User: The target is a helix-turn-helix protein from Anaerovibrio.

Target sequence: MTIGERLKTFRKSIKKTQAEFGSLLGTSRDTITNYEIGRVEPTDTFIQLLVTKFSVSEKWLRTGEGEMYEETETTLFNSFAKQYDLSEAEQRAARYLLNLTSEERQQILHHIVRLAEAITSTDPKVNLSKIDKELAAYKEELLAAEKGLSASEATEEKDA

Starting binder: SRLEIYKAKLQFLLRVFEWVRALIAYIAVPAELKAALAAGQGEGLMKARENAEELIKMQKQIKQKIKEARQANKDVEEAEQ

Backbone model:
């Protein structure tokens, strides 16, 4: 792909016409067209404005290597928040947790383990083995009733 | 690499949030499970069996999410070195 083709790919990804895109970048639609078709090389000034305004990776734009967007803490956090549909309150919690020290993270892990153990170990006894035994007995009772009906039907037929 | 550390920290957060969600789902187990177990009747027992399996599955999810959070923290510590 050429730099013009990558520029077009980016413009379409933000759903802007060439005219709208030019307006955002202080240039004409015709200039955008000429860049995209490769008639004119984008200037260094245009590329820097694009990088600054939209966080597009200069390396990706010029060479095609890497990701379309520059990876920064801000872009990574915004992608994370969008991917997991975080509310504003959840985003504030996430930012707080990102600032924890290694010791604080270890203490959180220690306590969530202890909390999980306390909650699951003191749960009302769900005795699956007892439930399964009662279900098996119930199912055998139903089967015995069906066998009794079948035996009765066979006796009636024979007498008839 | 500071950005690598940040990425690892986001993965740690993901595992913690997944654990919180699993814990909330477990705590919200319907009172119907407890009532069905107390009733001890045939159809109530079948419903109790189904609910008990779901509760056990949720307990396993909680434990699995803790393991994943521990691993994610190890990844942060390795990136910090």
């Amino acid at each position: 792909m050429t730099i013009g083709e990558r520029l077009k790919t980016f413009r379409k990804s933000i759903k802007k016409t060439q005219a709208e895109f030019g307006s955002l970048l202080g240039t004409s639609r015709d200039t955008i067209t000429n860049y995209e078709i490769g008639r004119v090389e984008p200037t260094d000034t245009f590329i820097q404005l694009l990088v600054t305004k939209f966080s597009v990776s200069e390396k990706w734009l010029r060479t095609g290597e890497g990701e379309m967007y520059e990876e920064t803490e801000t872009t990574l956090f915004n992608s994370f928040a969008k991917q997991y549909d975080l509310s504003e309150a959840e985003q504030r919690a996430a930012r707080y947790l990102l600032n924890l020290t290694s010791e604080e993270r270890q203490q959180i892990l220690h306590h969530i383990v202890r909390l999980a153990e306390a909650i699951t170990s003191t749960d009302p006894k769900v005795n699956l083995s007892k439930i399964d035994k009662e279900l098996a007995a119930y199912k055998e009772e139903l089967l015995a009733a069906e066998k009794g009906l079948s035996a009765s039907e066979a006796t009636e037929e024979k007498d008839a | 690499s500071r950005l690598e550390i940040y990425k690892a920290k986001l993965q740690f957060l993901l595992r913690v949030f997944e654990w919180v969600r699993a814990l909330i789902a477990y705590i919200a187990v319907p009172a119907e499970l407890k009532a069905a177990l107390a009733a001890g009747q045939g159809e109530g027992l079948m419903k109790a069996r189904e609910n008990a399996e779901e509760l056990i599955k949720m307990q396993k999810q909680i434990k699995q999410k803790i393991k994943e959070a521990r691993q994610a923290n190890k990844d942060v510590e390795e990136a910090e070195q």

All structures and binding outcomes here come from computation, not from experiment. What does the binder mutation R21L do?

Advisor: R21L is predicted to weaken binding. In the binder's first helix, R21 only grazes target Y84, and the leucine finds no steady partner. The binder also shifts, and its Q59 loses contact with target T120. So faint an original contact does not readily explain the setback. The starting binder remains the template, the best design so far, on which each mutant is built.

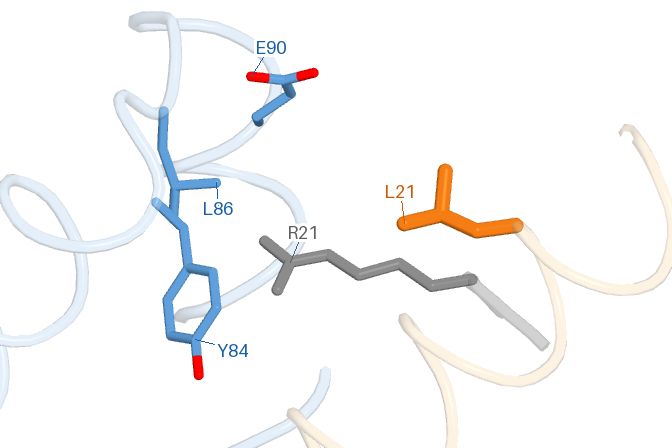
R21L near target Y84, L86 and E90, with the old side chain in gray, the new one in orange and target residues in blue. Each close-up shows one of several predicted models, with close polar atoms joined by dashes; only those that persist from model to model count as bonds in the text.

User: What about F17I?

Advisor: Predicted binding is essentially unchanged. Like the phenylalanine, isoleucine at this first-helix position rests against target F80 and L86, and binder R21 gains a hydrogen bond to the backbone of target Y84. This hydrophobic patch seems to accept a branched aliphatic side chain as well as a ring. The template keeps F17.

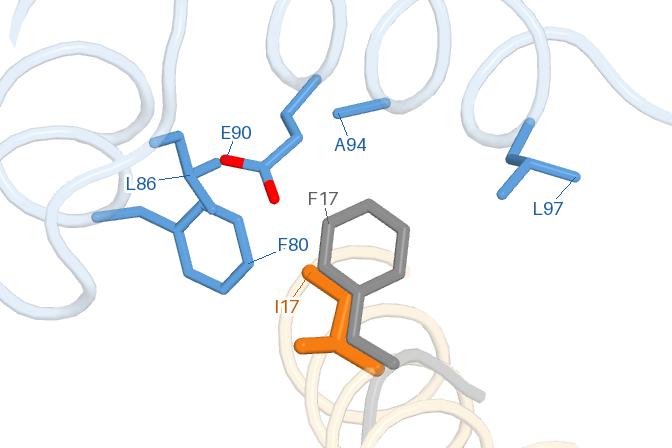
F17I with target F80, L86, E90, A94 and L97.

User: How does L14A fare?

Advisor: It is predicted to be harmless. Alanine still touches target Y84 from the first helix, as leucine does. Binder R15 and E18 now hydrogen-bond to that tyrosine and binder L10 reaches target F77, while binder Q59 leaves target T120. The new contacts may offset the smaller side chain, but with no clear gain, L14 stays.

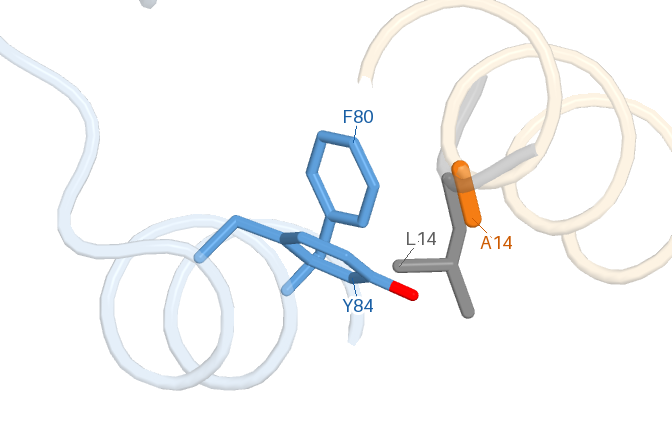
L14A beside target F80 and Y84.

User: And the neighboring mutation, L13Q?

Advisor: The modelled interface deteriorates. Binder L13 sits in a hydrophobic pocket formed by target F80, A94, L97 and L98. In the mutant the binder is repositioned, and the glutamine lies against target A116, hydrogen-bonding to its backbone and to target T120. Binder F17, R49 and Q59 lose their respective contacts with target F80, L128 and T120. A likely reason is that a polar amide is costly to bury among side chains that cannot hydrogen-bond to it. The mutation is dropped.

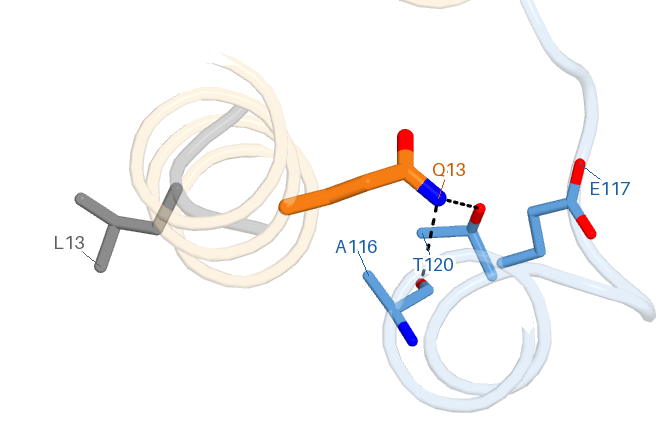
L13Q with target A116, E117 and T120, the old binder overlaid on the new pose.

User: What happens with P30E?

Advisor: P30E is predicted to strengthen binding. The proline, in the first helix, has no steady target contact, and the glutamate only brushes target I119 and T122. More changes elsewhere: binder W19 meets target A116, and binder A48 and A52 reach target I131 and L128, although binder L13 loses target F80. Proline lacks the amide hydrogen needed for helical hydrogen bonding, so replacing it may let the binder settle better along the target. This mutant becomes the template.

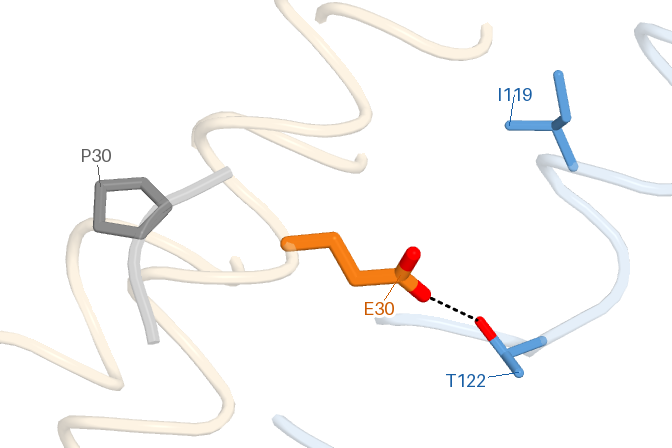
P30E with target I119 and T122, the old binder overlaid on the new pose.

User: What does N73F do on that template?

Advisor: The modelled interface is about as good as before. In the binder's second helix, N73 hydrogen-bonds to target R105 and touches target L109. Phenylalanine trades that bond for packing across target R105, Q106 and L109. Among other changes, binder R70 replaces binder F12 against target L109, and binder E77 loses its hydrogen bond to target Q106. Gains and losses appear to cancel, and N73 is retained.

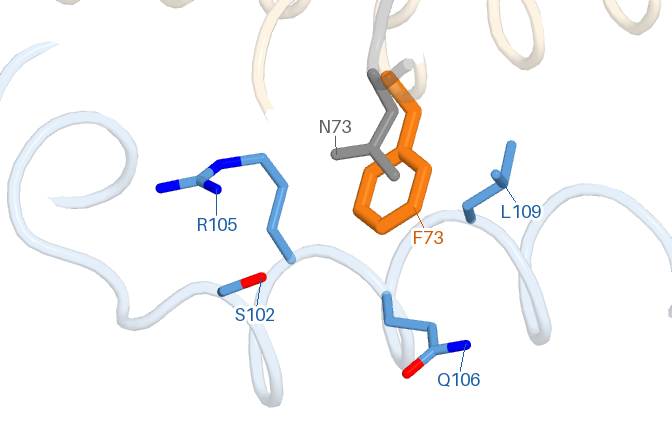
N73F among target S102, R105, Q106 and L109.

User: How about L13V?

Advisor: Predicted binding is improved. The template's L13 contacts target A94, L97 and L98; valine keeps these and recovers target F80. Nearby, binder V16 moves onto target L97 and binder F17 gains target E90 and A93, while binder V16 and W19 give up target I112 and A116, respectively. Unlike glutamine, valine keeps the pocket nonpolar, and being shorter than leucine it may let this part of the first helix sit closer. The template now carries L13V/P30E.

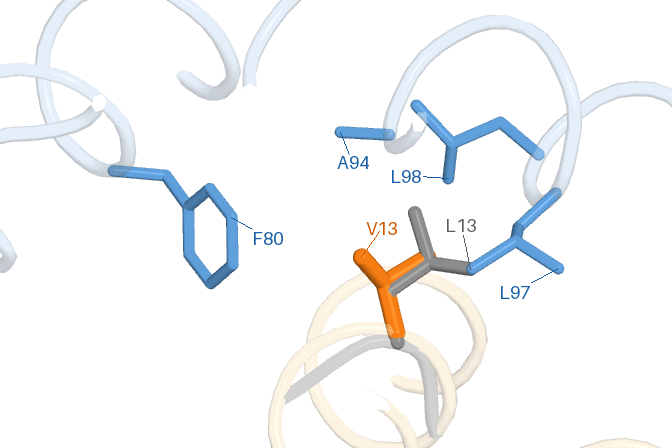
L13V with target F80, A94, L97 and L98.

User: What is the effect of R21P?

Advisor: It leaves predicted binding about the same. In this template, binder R21 forms a salt bridge with target E90, whereas proline has no steady partner. Binder L23 gains target A116, but binder W19 and L23 lose target L115, and binder F12 loses target L109. The salt bridge appears dispensable. The contacts do not explain why a helix-straining proline is tolerated here when leucine is unfavorable in the starting binder. R21 stays.

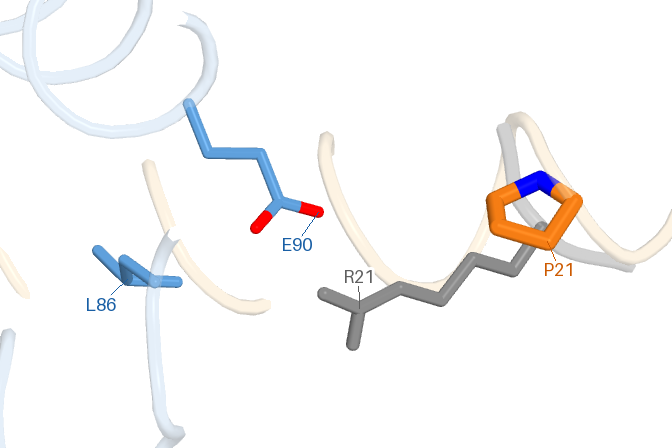
R21P near target L86 and E90.

User: And E80Y?

Advisor: This mutation is predicted to be harmless. Binder E80, at the end of the second helix, makes a salt bridge with target R105, which the tyrosine merely skims. Binder E77 then pairs with that arginine and lets go of its hydrogen bond to target Q106. One acidic residue seems able to stand in for the other. The template keeps E80.

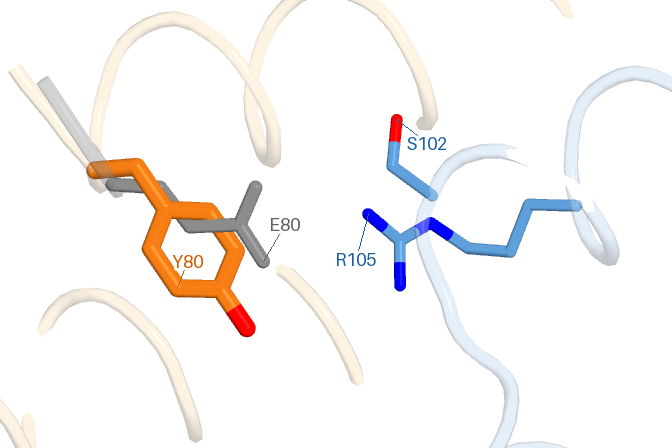
E80Y beside target S102 and R105.

User: Does L37V change anything?

Advisor: Predicted binding is practically unchanged. Both leucine and valine reach target I131 from the first helix, so a shorter hydrophobic side chain apparently suffices for this contact. The mutation is not carried forward.

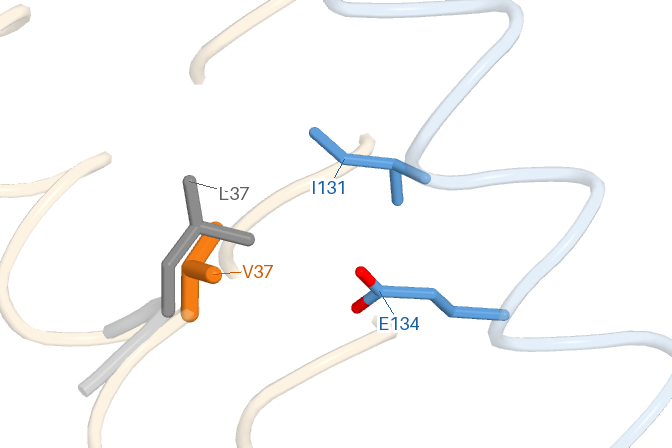
L37V with target I131 and E134.

User: What about V76A?

Advisor: It is predicted neither to stabilize nor to destabilize the complex appreciably. Binder V76 leans on target R105 from the second helix, and alanine hardly reaches it. Meanwhile, binder V16 and W19 regain target I112 and A116. Either the valine contributes little or these distant contacts compensate. V76 is kept.

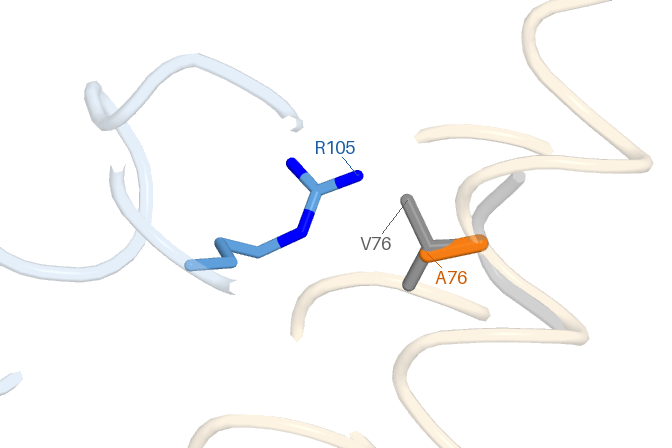
V76A next to target R105.

User: How does L45F turn out?

Advisor: The modelled interface holds roughly level. At this second-helix position, phenylalanine lies against target E134 and L135, just as leucine does. Elsewhere, binder R2 forms a salt bridge with target E73 and binder R70 touches target L109, while binder W19 loses target L115. The larger ring finds no additional partner, which may be why it brings no advantage. L45 remains.

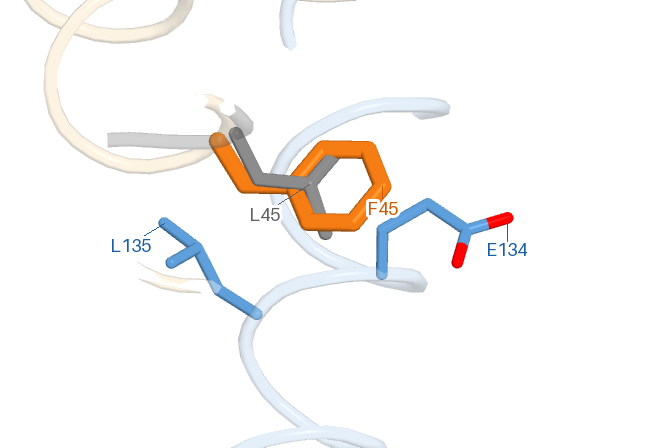
L45F with target E134 and L135.

User: What does L3K do?

Advisor: L3K is predicted to be harmless. Near the start of the first helix, binder L3 spans target E71, T72 and E73, of which lysine keeps only E71. No salt bridge from the lysine appears, despite the opposite charges. Binder V16 and R70 pick up target I112 and L109. Hydrophobic coverage at this edge seems optional, and the template stays as it is.

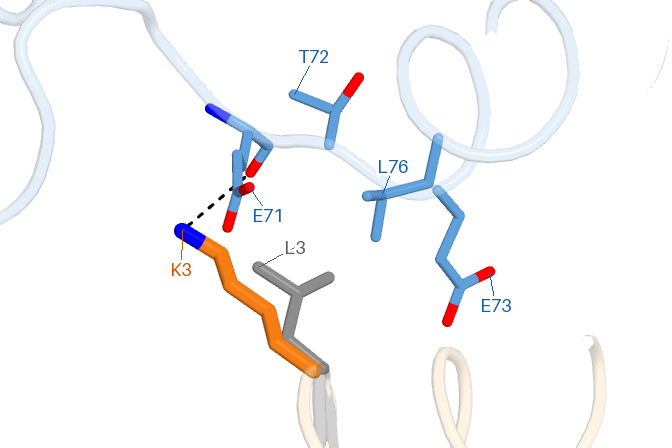
L3K alongside target E71, T72, E73 and L76.

User: And M46V?

Advisor: There is little change in predicted binding. The long, flexible methionine extends from the second helix to target L135, while valine makes only glancing contact. Binder L45 and R49 also cover that leucine in the template, which could explain the tolerance. M46 is retained.

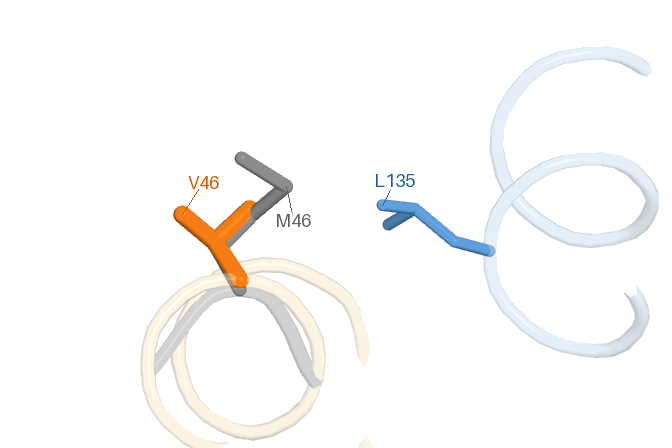
M46V near target L135.

User: What comes of Q59K?

Advisor: Predicted binding stays much the same. Binder Q59, in the second helix, hydrogen-bonds to the backbone of target T120 and T122 and rests against target T120 and P124. Lysine preserves all but the bond to T122, though binder W19 and L23 slip off target L115. As another long hydrogen-bond donor, lysine can probably do most of glutamine's job. The template keeps Q59.

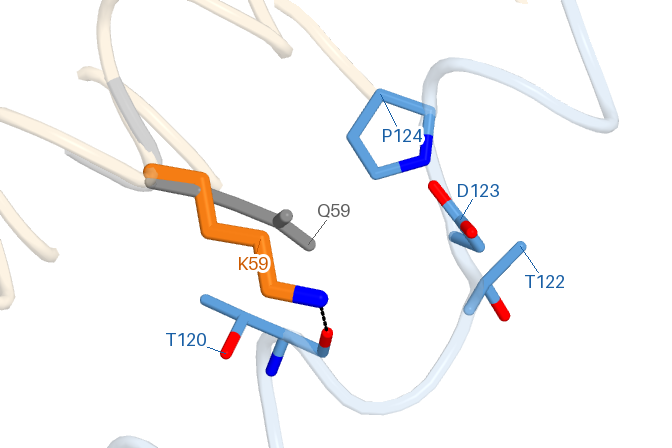
Q59K with target T120, T122, D123 and P124.

User: How does Y6H compare?

Advisor: It is predicted to be harmless. Histidine occupies the tyrosine's place on the first helix, against target E73, L76 and L98, and adds a hydrogen bond to the backbone of target E73. Binder R2 also forms a salt bridge with that glutamate. Either ring seems to fit, and the added polar contacts bring no clear benefit, so Y6 stays.

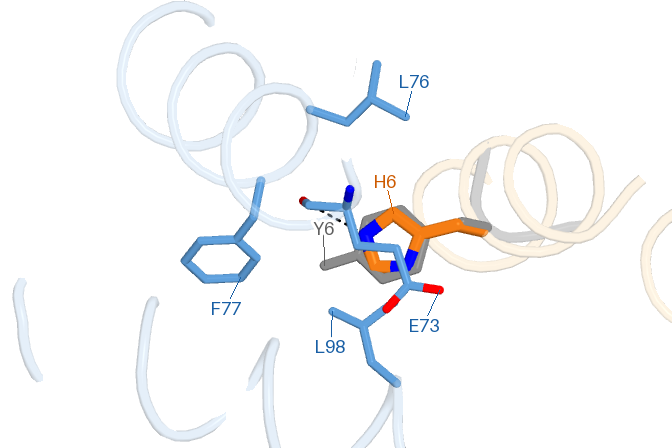
Y6H among target E73, L76, F77 and L98.

User: What about I56W?

Advisor: The modelled interface neither improves nor deteriorates noticeably. Binder I56 contacts target P124 and K125 from the second helix, whereas the bulky tryptophan makes no lasting contact. Far away, binder R2 gains the salt bridge with target E73. The isoleucine's packing therefore looks nonessential, but the mutation is not adopted.

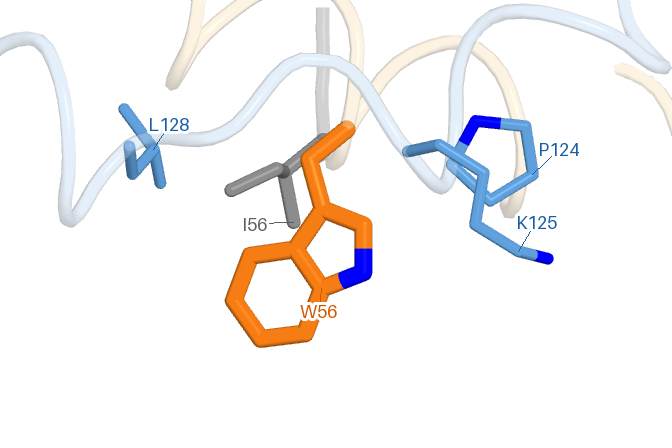
I56W near target P124, K125 and L128.

User: What is predicted for L23V?

Advisor: Predicted binding is about unchanged. Binder L23, in the first helix, touches target L115 and I119. Valine only just reaches the latter, and binder I27 loses it too. New contacts from binder R2 to target E73 and from binder R70 to target L109 may make up for the thinner packing. L23 is kept.

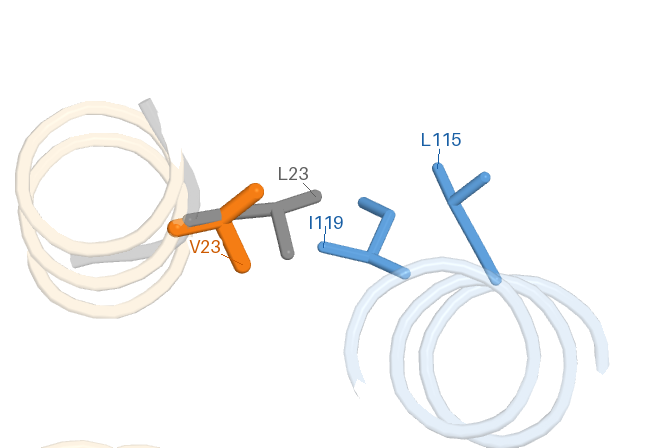
L23V with target L115 and I119.

User: Which design is best overall?

Advisor: The L13V/P30E mutant, whose predicted binding is far better than the starting binder's and whose interface is modelled with confidence.

Its sequence: SRLEIYKAKLQFVLRVFEWVRALIAYIAVEAELKAALAAGQGEGLMKARENAEELIKMQKQIKQKIKEARQANKDVEEAEQ

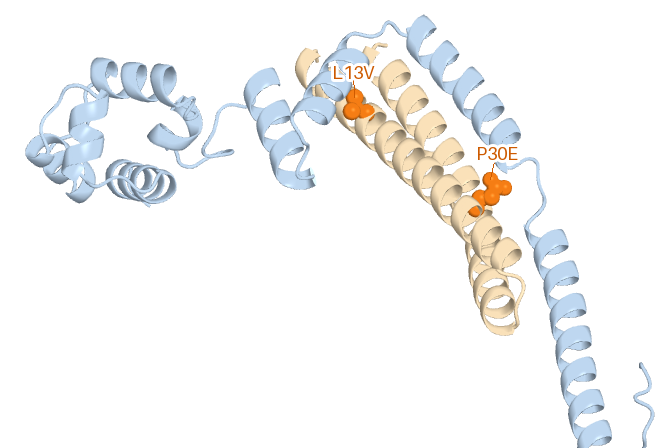
The whole complex, with the target in pale blue, the binder in pale orange and the L13V/P30E side chains as orange spheres.

User: What does this target want from a binder?

Advisor: The predictions favor a long hydrophobic face on the first helix. Binder position 13 prefers a compact nonpolar side chain for the pocket of target F80, A94, L97 and L98, with valine ahead of leucine. Around it, the binder offers a ring at position 6, leucine at 10 and phenylalanine at 17, where isoleucine is tolerated in the starting design. Binder W19, L23, Y26 and I27 extend this face along target I112 to T120. At binder position 30, glutamate is favored over proline, probably for the sake of helix geometry.

On the second helix, binder R49 pairs with target D132, a hydrogen-bond donor at binder position 59 meets the backbone of target T120, and binder N73, E77 and E80 engage the polar patch of target S102, R105 and Q106. Some of these roles, including those of binder L10, W19 and R49, rest on modelled contacts alone, since no mutant tests them. Binder positions 3, 37, 45, 46, 56, 73, 76 and 80 each tolerate the substitution tried, and added aromatic bulk brings no clear predicted gain.

The predictions argue against a polar residue such as glutamine at binder position 13, against proline at 30 and, at least in the starting binder, against leucine at 21.